# Fitting antibody loops to a helical surface of 14-3-3 epsilon

A surface that mixes charged and hydrophobic side chains poses a chemical problem: a binder must cover the nonpolar groups without stranding nearby charges away from water. The site here is such a surface, with methionines and leucines set among acids and lysines on the helices of tyrosine 3-monooxygenase/tryptophan 5-monooxygenase activation protein, epsilon polypeptide (14-3-3 epsilon).

Target sequence: MDDREDLVYQAKLAEQAERYDEMVESMKKVAGMDVELTVEERNLLSVAYKNVIGARRASWRIISSIEQKEENKGGEDKLKMIREYRQMVETELKLICCDILDVLDKHLIPAANTGWQKQLLMTQLQNWTR

Starting antibody Fv: VH: QVQLQQSGPRLVRPSQTLSLTCAISGDSISSFSAAWSWIRQSPSRGLEWLGRTHPFNPGLNKYAVSVESRITVNPDTSRNQFTLQLNSVTPEDTALYYCAREVFEISAAFGFDYWGQGTLVTVSS VL: QSALTQPASVSGSPGQSITISCTGTSSDLSKRRPVHWYQQHPDKAPKVLLYENSNRASGVSSRFSGSKSGNTASLTISGLQAEDQADYHCQSLAAFFYTVFGGGTKLTVL

Backbone model:
Amino acid sequence: MDDREDLVYQAKLAEQAERYDEMVESMKKVAGMDVELTVEERNLLSVAYKNVIGARRASWRIISSIEQKEENKGGEDKLKMIREYRQMVETELKLICCDILDVLDKHLIPAANTGWQKQLLMTQLQNWTR
Amino acid sequence: QVQLQQSGPRLVRPSQTLSLTCAISGDSISSFSAAWSWIRQSPSRGLEWLGRTHPFNPGLNKYAVSVESRITVNPDTSRNQFTLQLNSVTPEDTALYYCAREVFEISAAFGFDYWGQGTLVTVSS
Amino acid sequence: QSALTQPASVSGSPGQSITISCTGTSSDLSKRRPVHWYQQHPDKAPKVLLYENSNRASGVSSRFSGSKSGNTASLTISGLQAEDQADYHCQSLAAFFYTVFGGGTKLTVL
Repeated sequence: MDDREDLVYQAKLAEQAERYDEMVESMKKVAGMDVELTVEERNLLSVAYKNVIGARRASWRIISSIEQKEENKGGEDKLKMIREYRQMVETELKLICCDILDVLDKHLIPAANTGWQKQLLMTQLQNWTR
Repeated sequence: QVQLQQSGPRLVRPSQTLSLTCAISGDSISSFSAAWSWIRQSPSRGLEWLGRTHPFNPGLNKYAVSVESRITVNPDTSRNQFTLQLNSVTPEDTALYYCAREVFEISAAFGFDYWGQGTLVTVSS
Repeated sequence: QSALTQPASVSGSPGQSITISCTGTSSDLSKRRPVHWYQQHPDKAPKVLLYENSNRASGVSSRFSGSKSGNTASLTISGLQAEDQADYHCQSLAAFFYTVFGGGTKLTVL
């Protein structure tokens, strides 16, 4: 049985190990307990999602740069593969954003302290979907 | 046309490992927009997704919680196929097993658009 | 992971319209998560019927339509015909990239 304190500790270990996908999973379980999150727990969840989203945004930027260079060269066979890879990263990012928006809708919107963090995450998500 | 052809034993004894293979024709297992899943069906549980493998994105490699301690789904890109291994089976694992292609595209997500023919596996007590 | 809830059975007469519901919790089926529908005739594999809530797969009759509102998706079959007698399953991608199916609905055409 996963205890709330154990899940928070697992998230802290995952943060130190830079295993942010695991950090997100632990903190989403905490958020699913239908108990108001503490300031520490909200911060850990925010940090986890920021890193997971940031990593995919970085990957997207790299692939987009490779795509632009290959378009300038006219390599159509490589372009098909590059575009399919970019779409895979975009799909993964979309699904991660759905996860965090669901968490925000269910657990974080009622708290006044999360208003600024929610707006920042929404802005980052909107920039990604462009 | 994409086809998924299943093979493997139909009878497995309790405590043994259930192994099934899904061979893919008309498509490559090495696709960024698709993952490859195993699903089973029983009268008591309906359709039950078991797990998936995505050759390029480990973040999509997930197993259902109910079987995660016993299951492995492996791609074999050289043979254009993927496998299910389910360890330590019991009679409750008796079911009709399907492999399926799971589509992950941003503009058109069909879920499971191609299914294997099904393999009825009996775990005799 | 959680299952999606469907009625176990639904019946209707030829020519009628019927609706099959698929309901989940917020974590399993939110307004942001699309639902797919599968038709399964006896002794056959499921086949995709509708994808992303309301889009018909290739070759699917316009008598099949779908919608989603909040945590509930609906499959509607108008002009019910004998060949529509089958099992119907809903499915969605849940949190953590898990996939969940509904329990299935047996449609009987009277």

Antibody residues are labelled heavy or light and numbered sequentially along each chain. All structures and outcomes below are predictions from a model, and none has been checked by experiment.

## 1. Heavy H54F and light R33M

With heavy H54F and light R33M, predicted binding is reduced relative to the start, which is the first running best. Both substitutions replace polar groups with hydrophobic ones, but neither design docks reliably enough for contacts to explain the result.

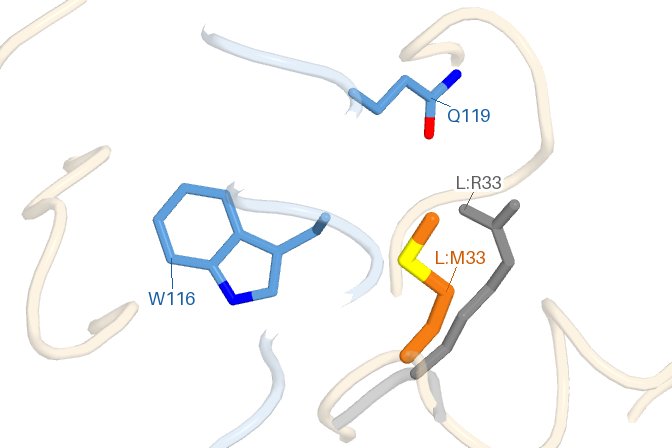
Light R33M near target W116 and Q119, with the old binder laid onto the new pose; close-ups show old side chains in gray, new ones in orange and target residues in blue. The close-ups each come from a single predicted structure, whose polar contacts are dashed; the text counts only contacts that most of the models share.

## 2. Heavy F32R and light F97L

Heavy F32R with light F97L is disfavored by the calculation. Two aromatic rings disappear and a charge arrives, though without a dependable pose the cause stays open.

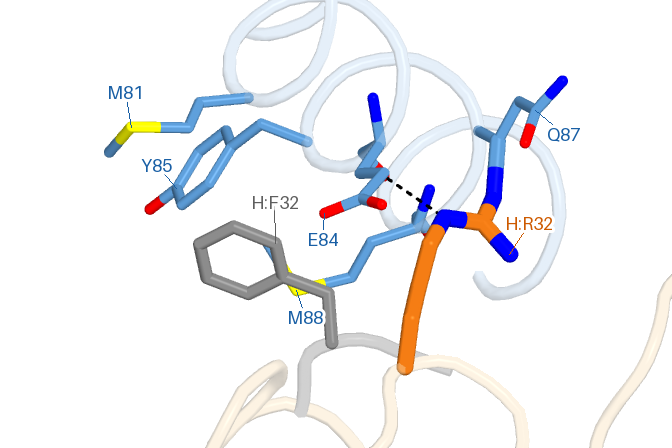
Heavy F32R with target M81, E84, Y85, Q87 and M88.

## 3. Heavy F104M

Heavy F104M leaves predicted binding essentially unchanged. Exchanging a rigid ring for a flexible thioether in CDR-H3 does not settle the pose, and the start remains the running best.

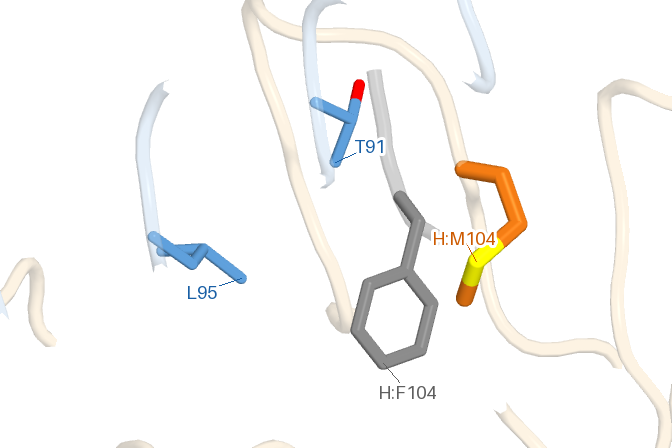
Heavy F104M with target T91 and L95.

## 4. Heavy F104R and light S26Y

The variant carrying heavy F104R and light S26Y is expected to be a weaker binder. It adds charge to CDR-H3 and bulk to CDR-L1, but its placement is too uncertain to interpret.

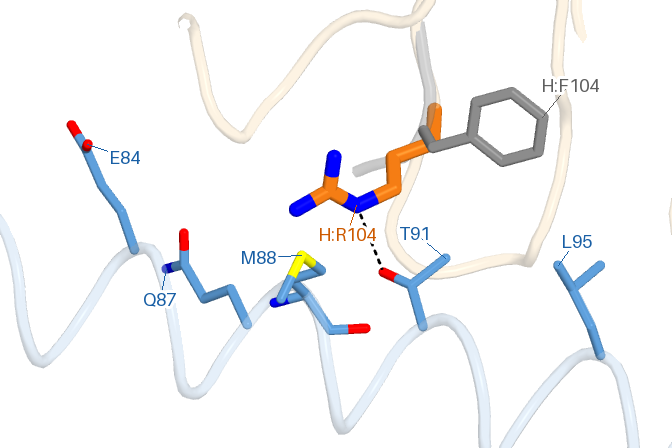
Heavy F104R with target E84, Q87, M88, T91 and L95.

## 5. Heavy F104I and light R32G

When heavy F104I accompanies light R32G, predicted affinity decreases. Isoleucine branches close to the backbone and glycine can loosen a loop, but there are no trustworthy contacts to implicate either.

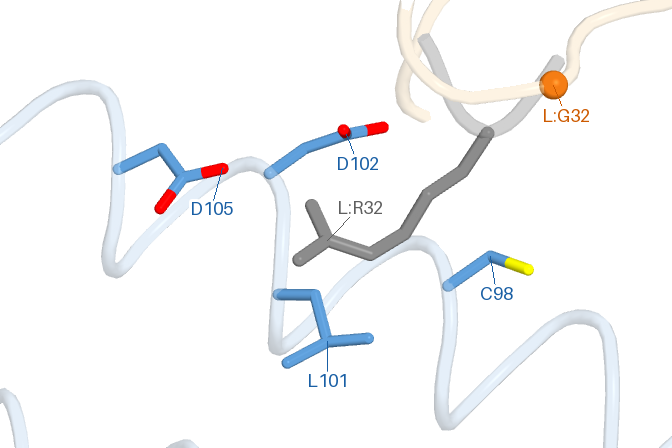
Light R32G with target C98, L101, D102 and D105.

## 6. Heavy F104M and light R32H

Heavy F104M with light R32H is favored by the calculation and becomes the running best. A defined pose emerges: heavy M104 makes a backbone hydrogen bond with target T91, while light H32 rests against target L101 and hydrogen-bonds to target D105.

Since heavy F104M alone is neutral, the histidine makes the difference, although it may need the methionine alongside it. Its compact polar ring plausibly suits a spot where a leucine adjoins an acid.

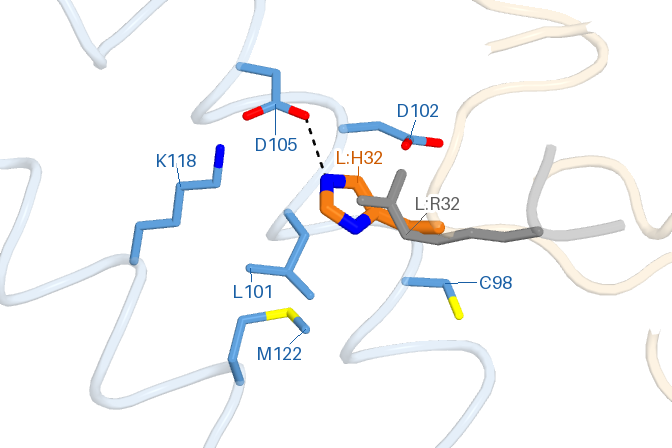
Light R32H with target C98, L101, D102, D105, K118 and M122.

## 7. Heavy F110L

Heavy F110L improves predicted binding and is carried forward. The phenylalanine lies against target T91 and L95, whereas leucine keeps only the latter contact. Elsewhere, target D105 gains a salt bridge from light K31 and packing from light H32. The smaller side chain may let the light chain settle closer.

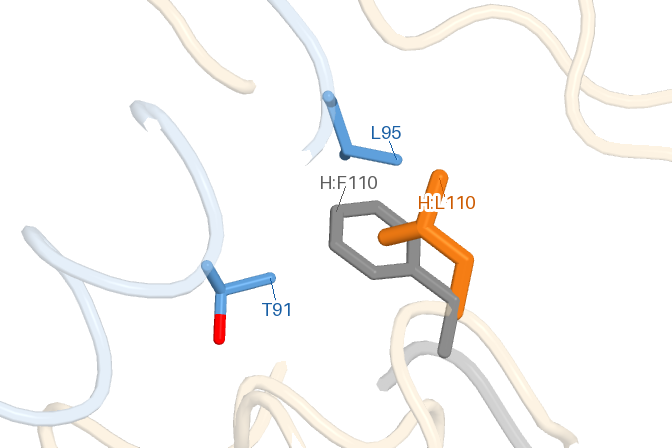
Heavy F110L with target T91 and L95.

## 8. Heavy A109S

With heavy A109S, predicted affinity decreases sharply. The alanine only grazes target T91, K94 and L95, yet the serine variant has no reliable pose. A hydroxyl may be costly here because it must shed water beside a leucine.

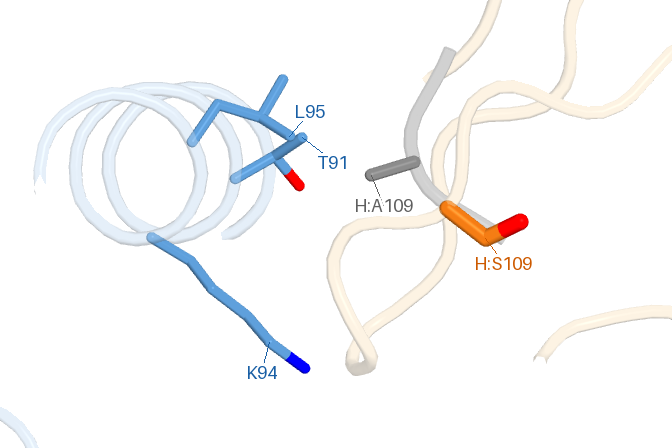
Heavy A109S with target T91, K94 and L95.

## 9. Light L93V and light A95G

Light L93V with light A95G is superior by the score, and both enter the running best. Valine preserves the leucine's packing against target L95. Glycine, like alanine, brushes target K28 and D99, and now also skims target L95.

Heavy A109 and light P34 gain packing against target L95, and light L29 gains a backbone hydrogen bond with target K106. Heavy L60 loses contact with target E92, heavy K62 its salt bridge to target E25, and light F96 its backbone hydrogen bond with target D99. Trimming CDR-L3 seems to tighten the fit around the target leucine, though neither substitution can be credited alone.

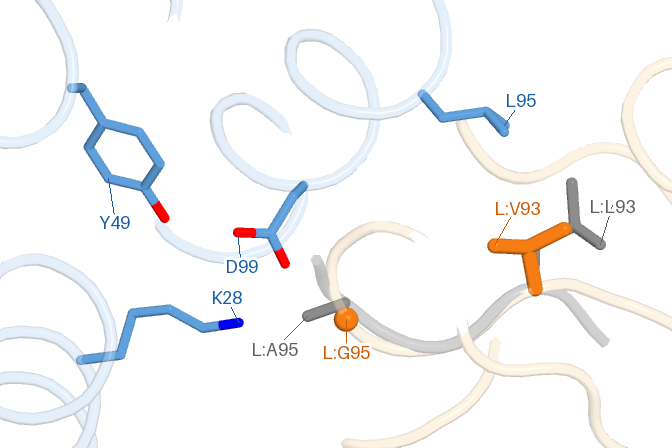
Light A95G and L93V with target K28, Y49, L95 and D99.

## 10. Heavy L60K

Heavy L60K reduces predicted binding. Leucine packs against target M88, whereas lysine puts a positive charge near target R56. Heavy N57 also loses its contacts with target M88 and E92. Repulsion and lost packing probably outweigh the restored salt bridge between heavy K62 and target E25.

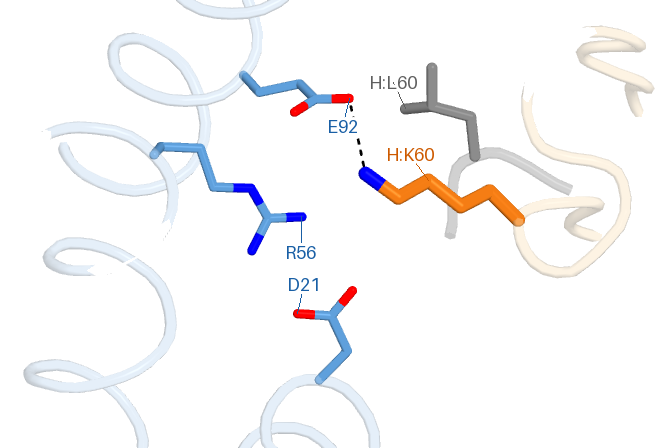
Heavy L60K with target D21, R56 and E92, the old binder laid onto the new pose.

## 11. Heavy M104N and heavy L110I

Heavy M104N with heavy L110I is strongly disfavored by the calculation. The methionine engages target T91 and the leucine target L95, but their replacements leave the pose unresolved. Added polarity, altered branching or both could be responsible.

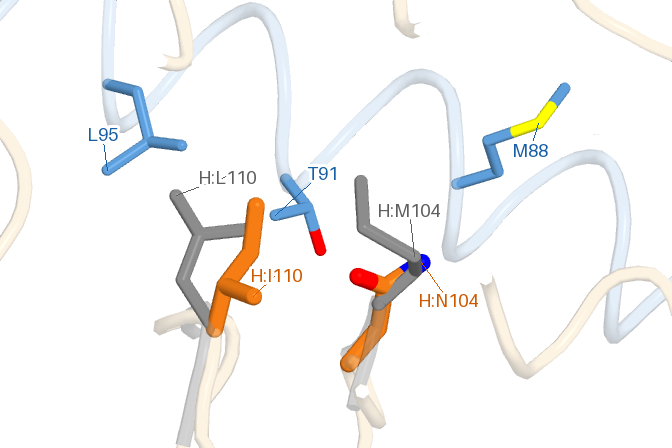
Heavy M104N and L110I with target M88, T91 and L95.

## 12. Heavy S31Y and light L29Q

Heavy S31Y with light L29Q is inferior by the score. The serine hydrogen-bonds to target E84, while tyrosine instead meets the distant target D102, suggesting that the antibody has shifted. Light Q29 loses the backbone hydrogen bond with target K106 and finds no lasting partner.

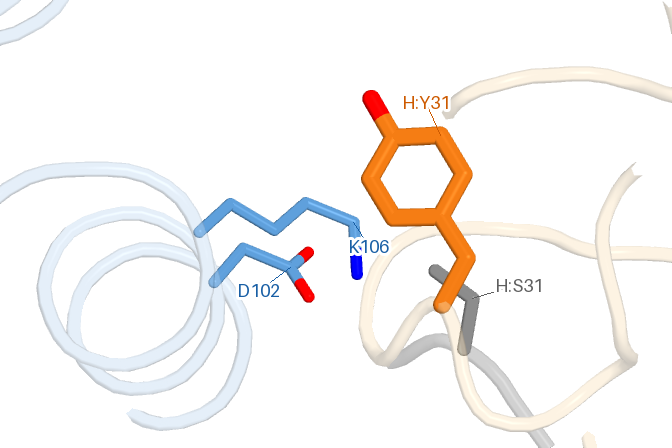
Heavy S31Y with target D102 and K106, the old binder laid onto the new pose.

## 13. Heavy A109K

The heavy A109K variant is expected to be a much weaker binder. Alanine sits against target L95, but lysine holds no consistent contact, and CDR-H3 loses backbone hydrogen bonds with target T91 and K94. Together with the serine result, this suggests a position that needs to be small and nonpolar.

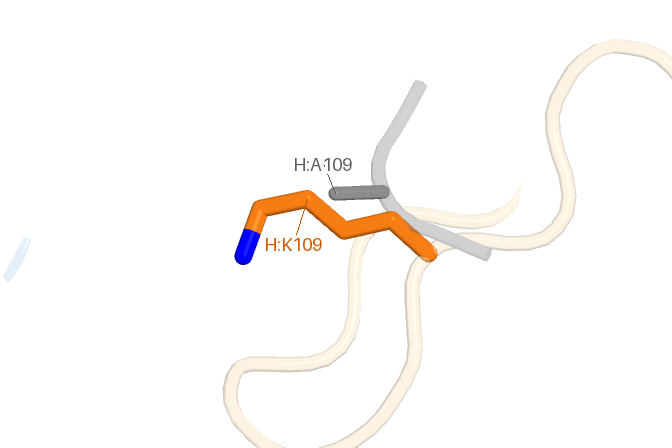
Heavy A109K, the old binder laid onto the new pose, with no target residue near enough to draw.

## 14. Heavy F32M and light F97Y

Heavy F32M with light F97Y leaves predicted affinity about level, so neither is kept. Methionine gives up packing against target M88 but adds a backbone hydrogen bond with target E84, while heavy F56 now covers target Y85 and M88. Tyrosine trades contact with target I96 for a hydrogen bond to target R56. Gains and losses appear to cancel.

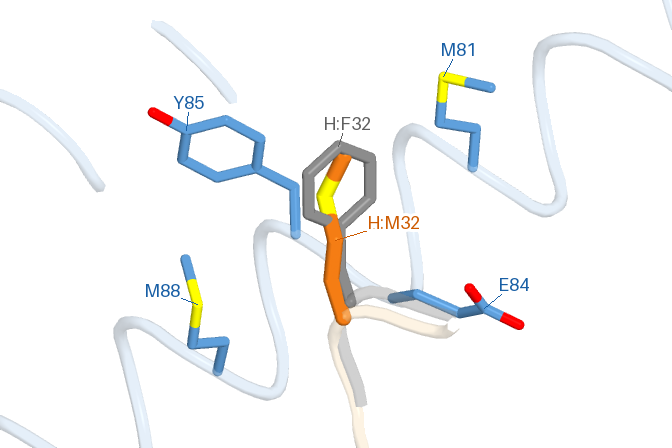
Heavy F32M with target M81, E84, Y85 and M88.

## 15. Light S26T and light S27T

With light S26T and S27T, predicted binding is effectively unchanged, and the serines stay. Light T26 retains the backbone hydrogen bond with target K106, and light T27 remains at the fringe of the interface. The extra methyl groups apparently find little to do.

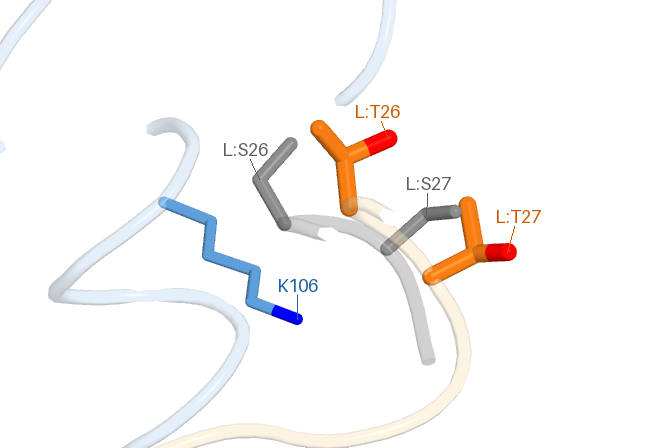
Light S27T and S26T with target K106.

## 16. Heavy E105S and heavy I106P

Heavy E105S with heavy I106P is neither favored nor disfavored, and the running best stands. Serine keeps the backbone hydrogen bond with target T91 but loses packing against target Q87, which proline picks up. Proline, lacking an amide hydrogen, drops the isoleucine's bond to target T91 while keeping that to target K94. Enough of the loop's hold seems to survive.

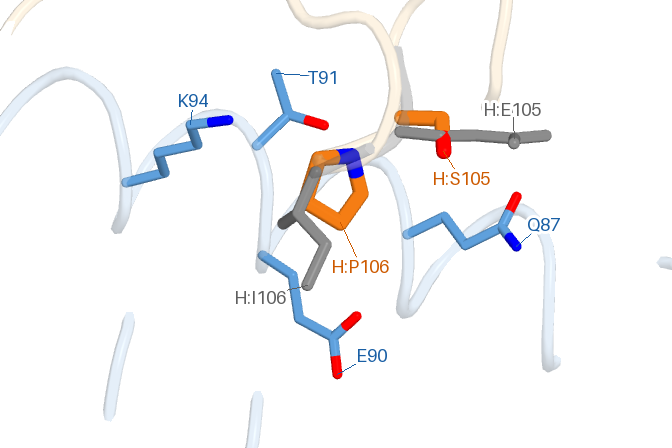
Heavy I106P and E105S with target Q87, E90, T91 and K94.

## 17. Light R33M

Light R33M is roughly equivalent by the score and is not adopted. Arginine forms salt bridges with target D99 and D102. Methionine instead lies against target C98 and D99, and light H32 also gains contact with that cysteine. Salt bridges carry a desolvation cost, which may explain why packing can replace them. Variant 1 has a different background, so its decline still cannot be firmly assigned to heavy H54F.

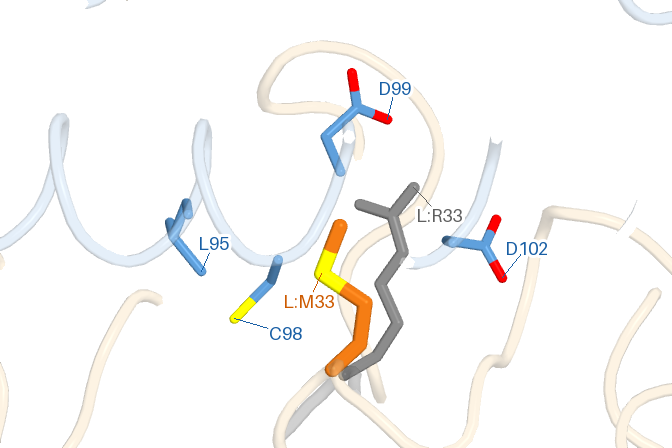
Light R33M with target L95, C98, D99 and D102.

## What the target asks of a binder

The overall best is variant 9, carrying heavy F104M and F110L with light R32H, L93V and A95G. It is expected to be a far stronger binder than the start, and its interface is modelled with moderate confidence.

Final sequence: VH: QVQLQQSGPRLVRPSQTLSLTCAISGDSISSFSAAWSWIRQSPSRGLEWLGRTHPFNPGLNKYAVSVESRITVNPDTSRNQFTLQLNSVTPEDTALYYCAREVMEISAALGFDYWGQGTLVTVSS VL: QSALTQPASVSGSPGQSITISCTGTSSDLSKHRPVHWYQQHPDKAPKVLLYENSNRASGVSSRFSGSKSGNTASLTISGLQAEDQADYHCQSVAGFFYTVFGGGTKLTVL

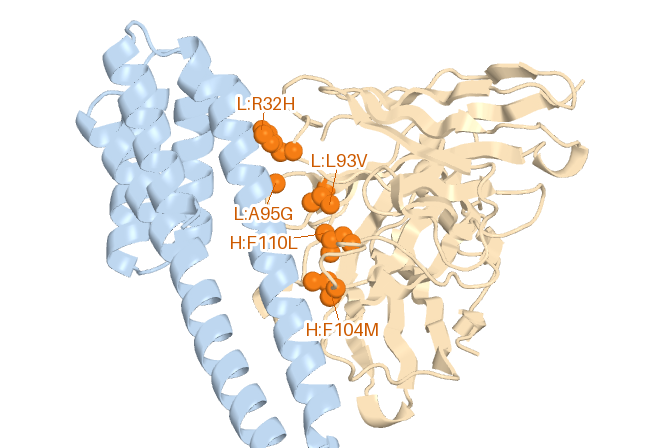
The final complex, with the target pale blue, the binder pale orange and side chains that differ from the start as orange spheres.

The predictions favor a close nonpolar fit around target L95, supplied by heavy A109 and L110 and light P34, V93 and F97. Beside it, heavy residues 104 to 106 make backbone hydrogen bonds with target T91 and K94. On one flank, hydrophobic heavy F32 and L60 cover target M88. On the other, light H32 offers a polar ring to target L101 and D105.

The calculation tolerates threonines at light 26 and 27 and methionine at light 33. It argues against a polar or long charged side chain at heavy 109, a positive charge at heavy 60 near target R56, and the pairing of asparagine at heavy 104 with isoleucine at heavy 110.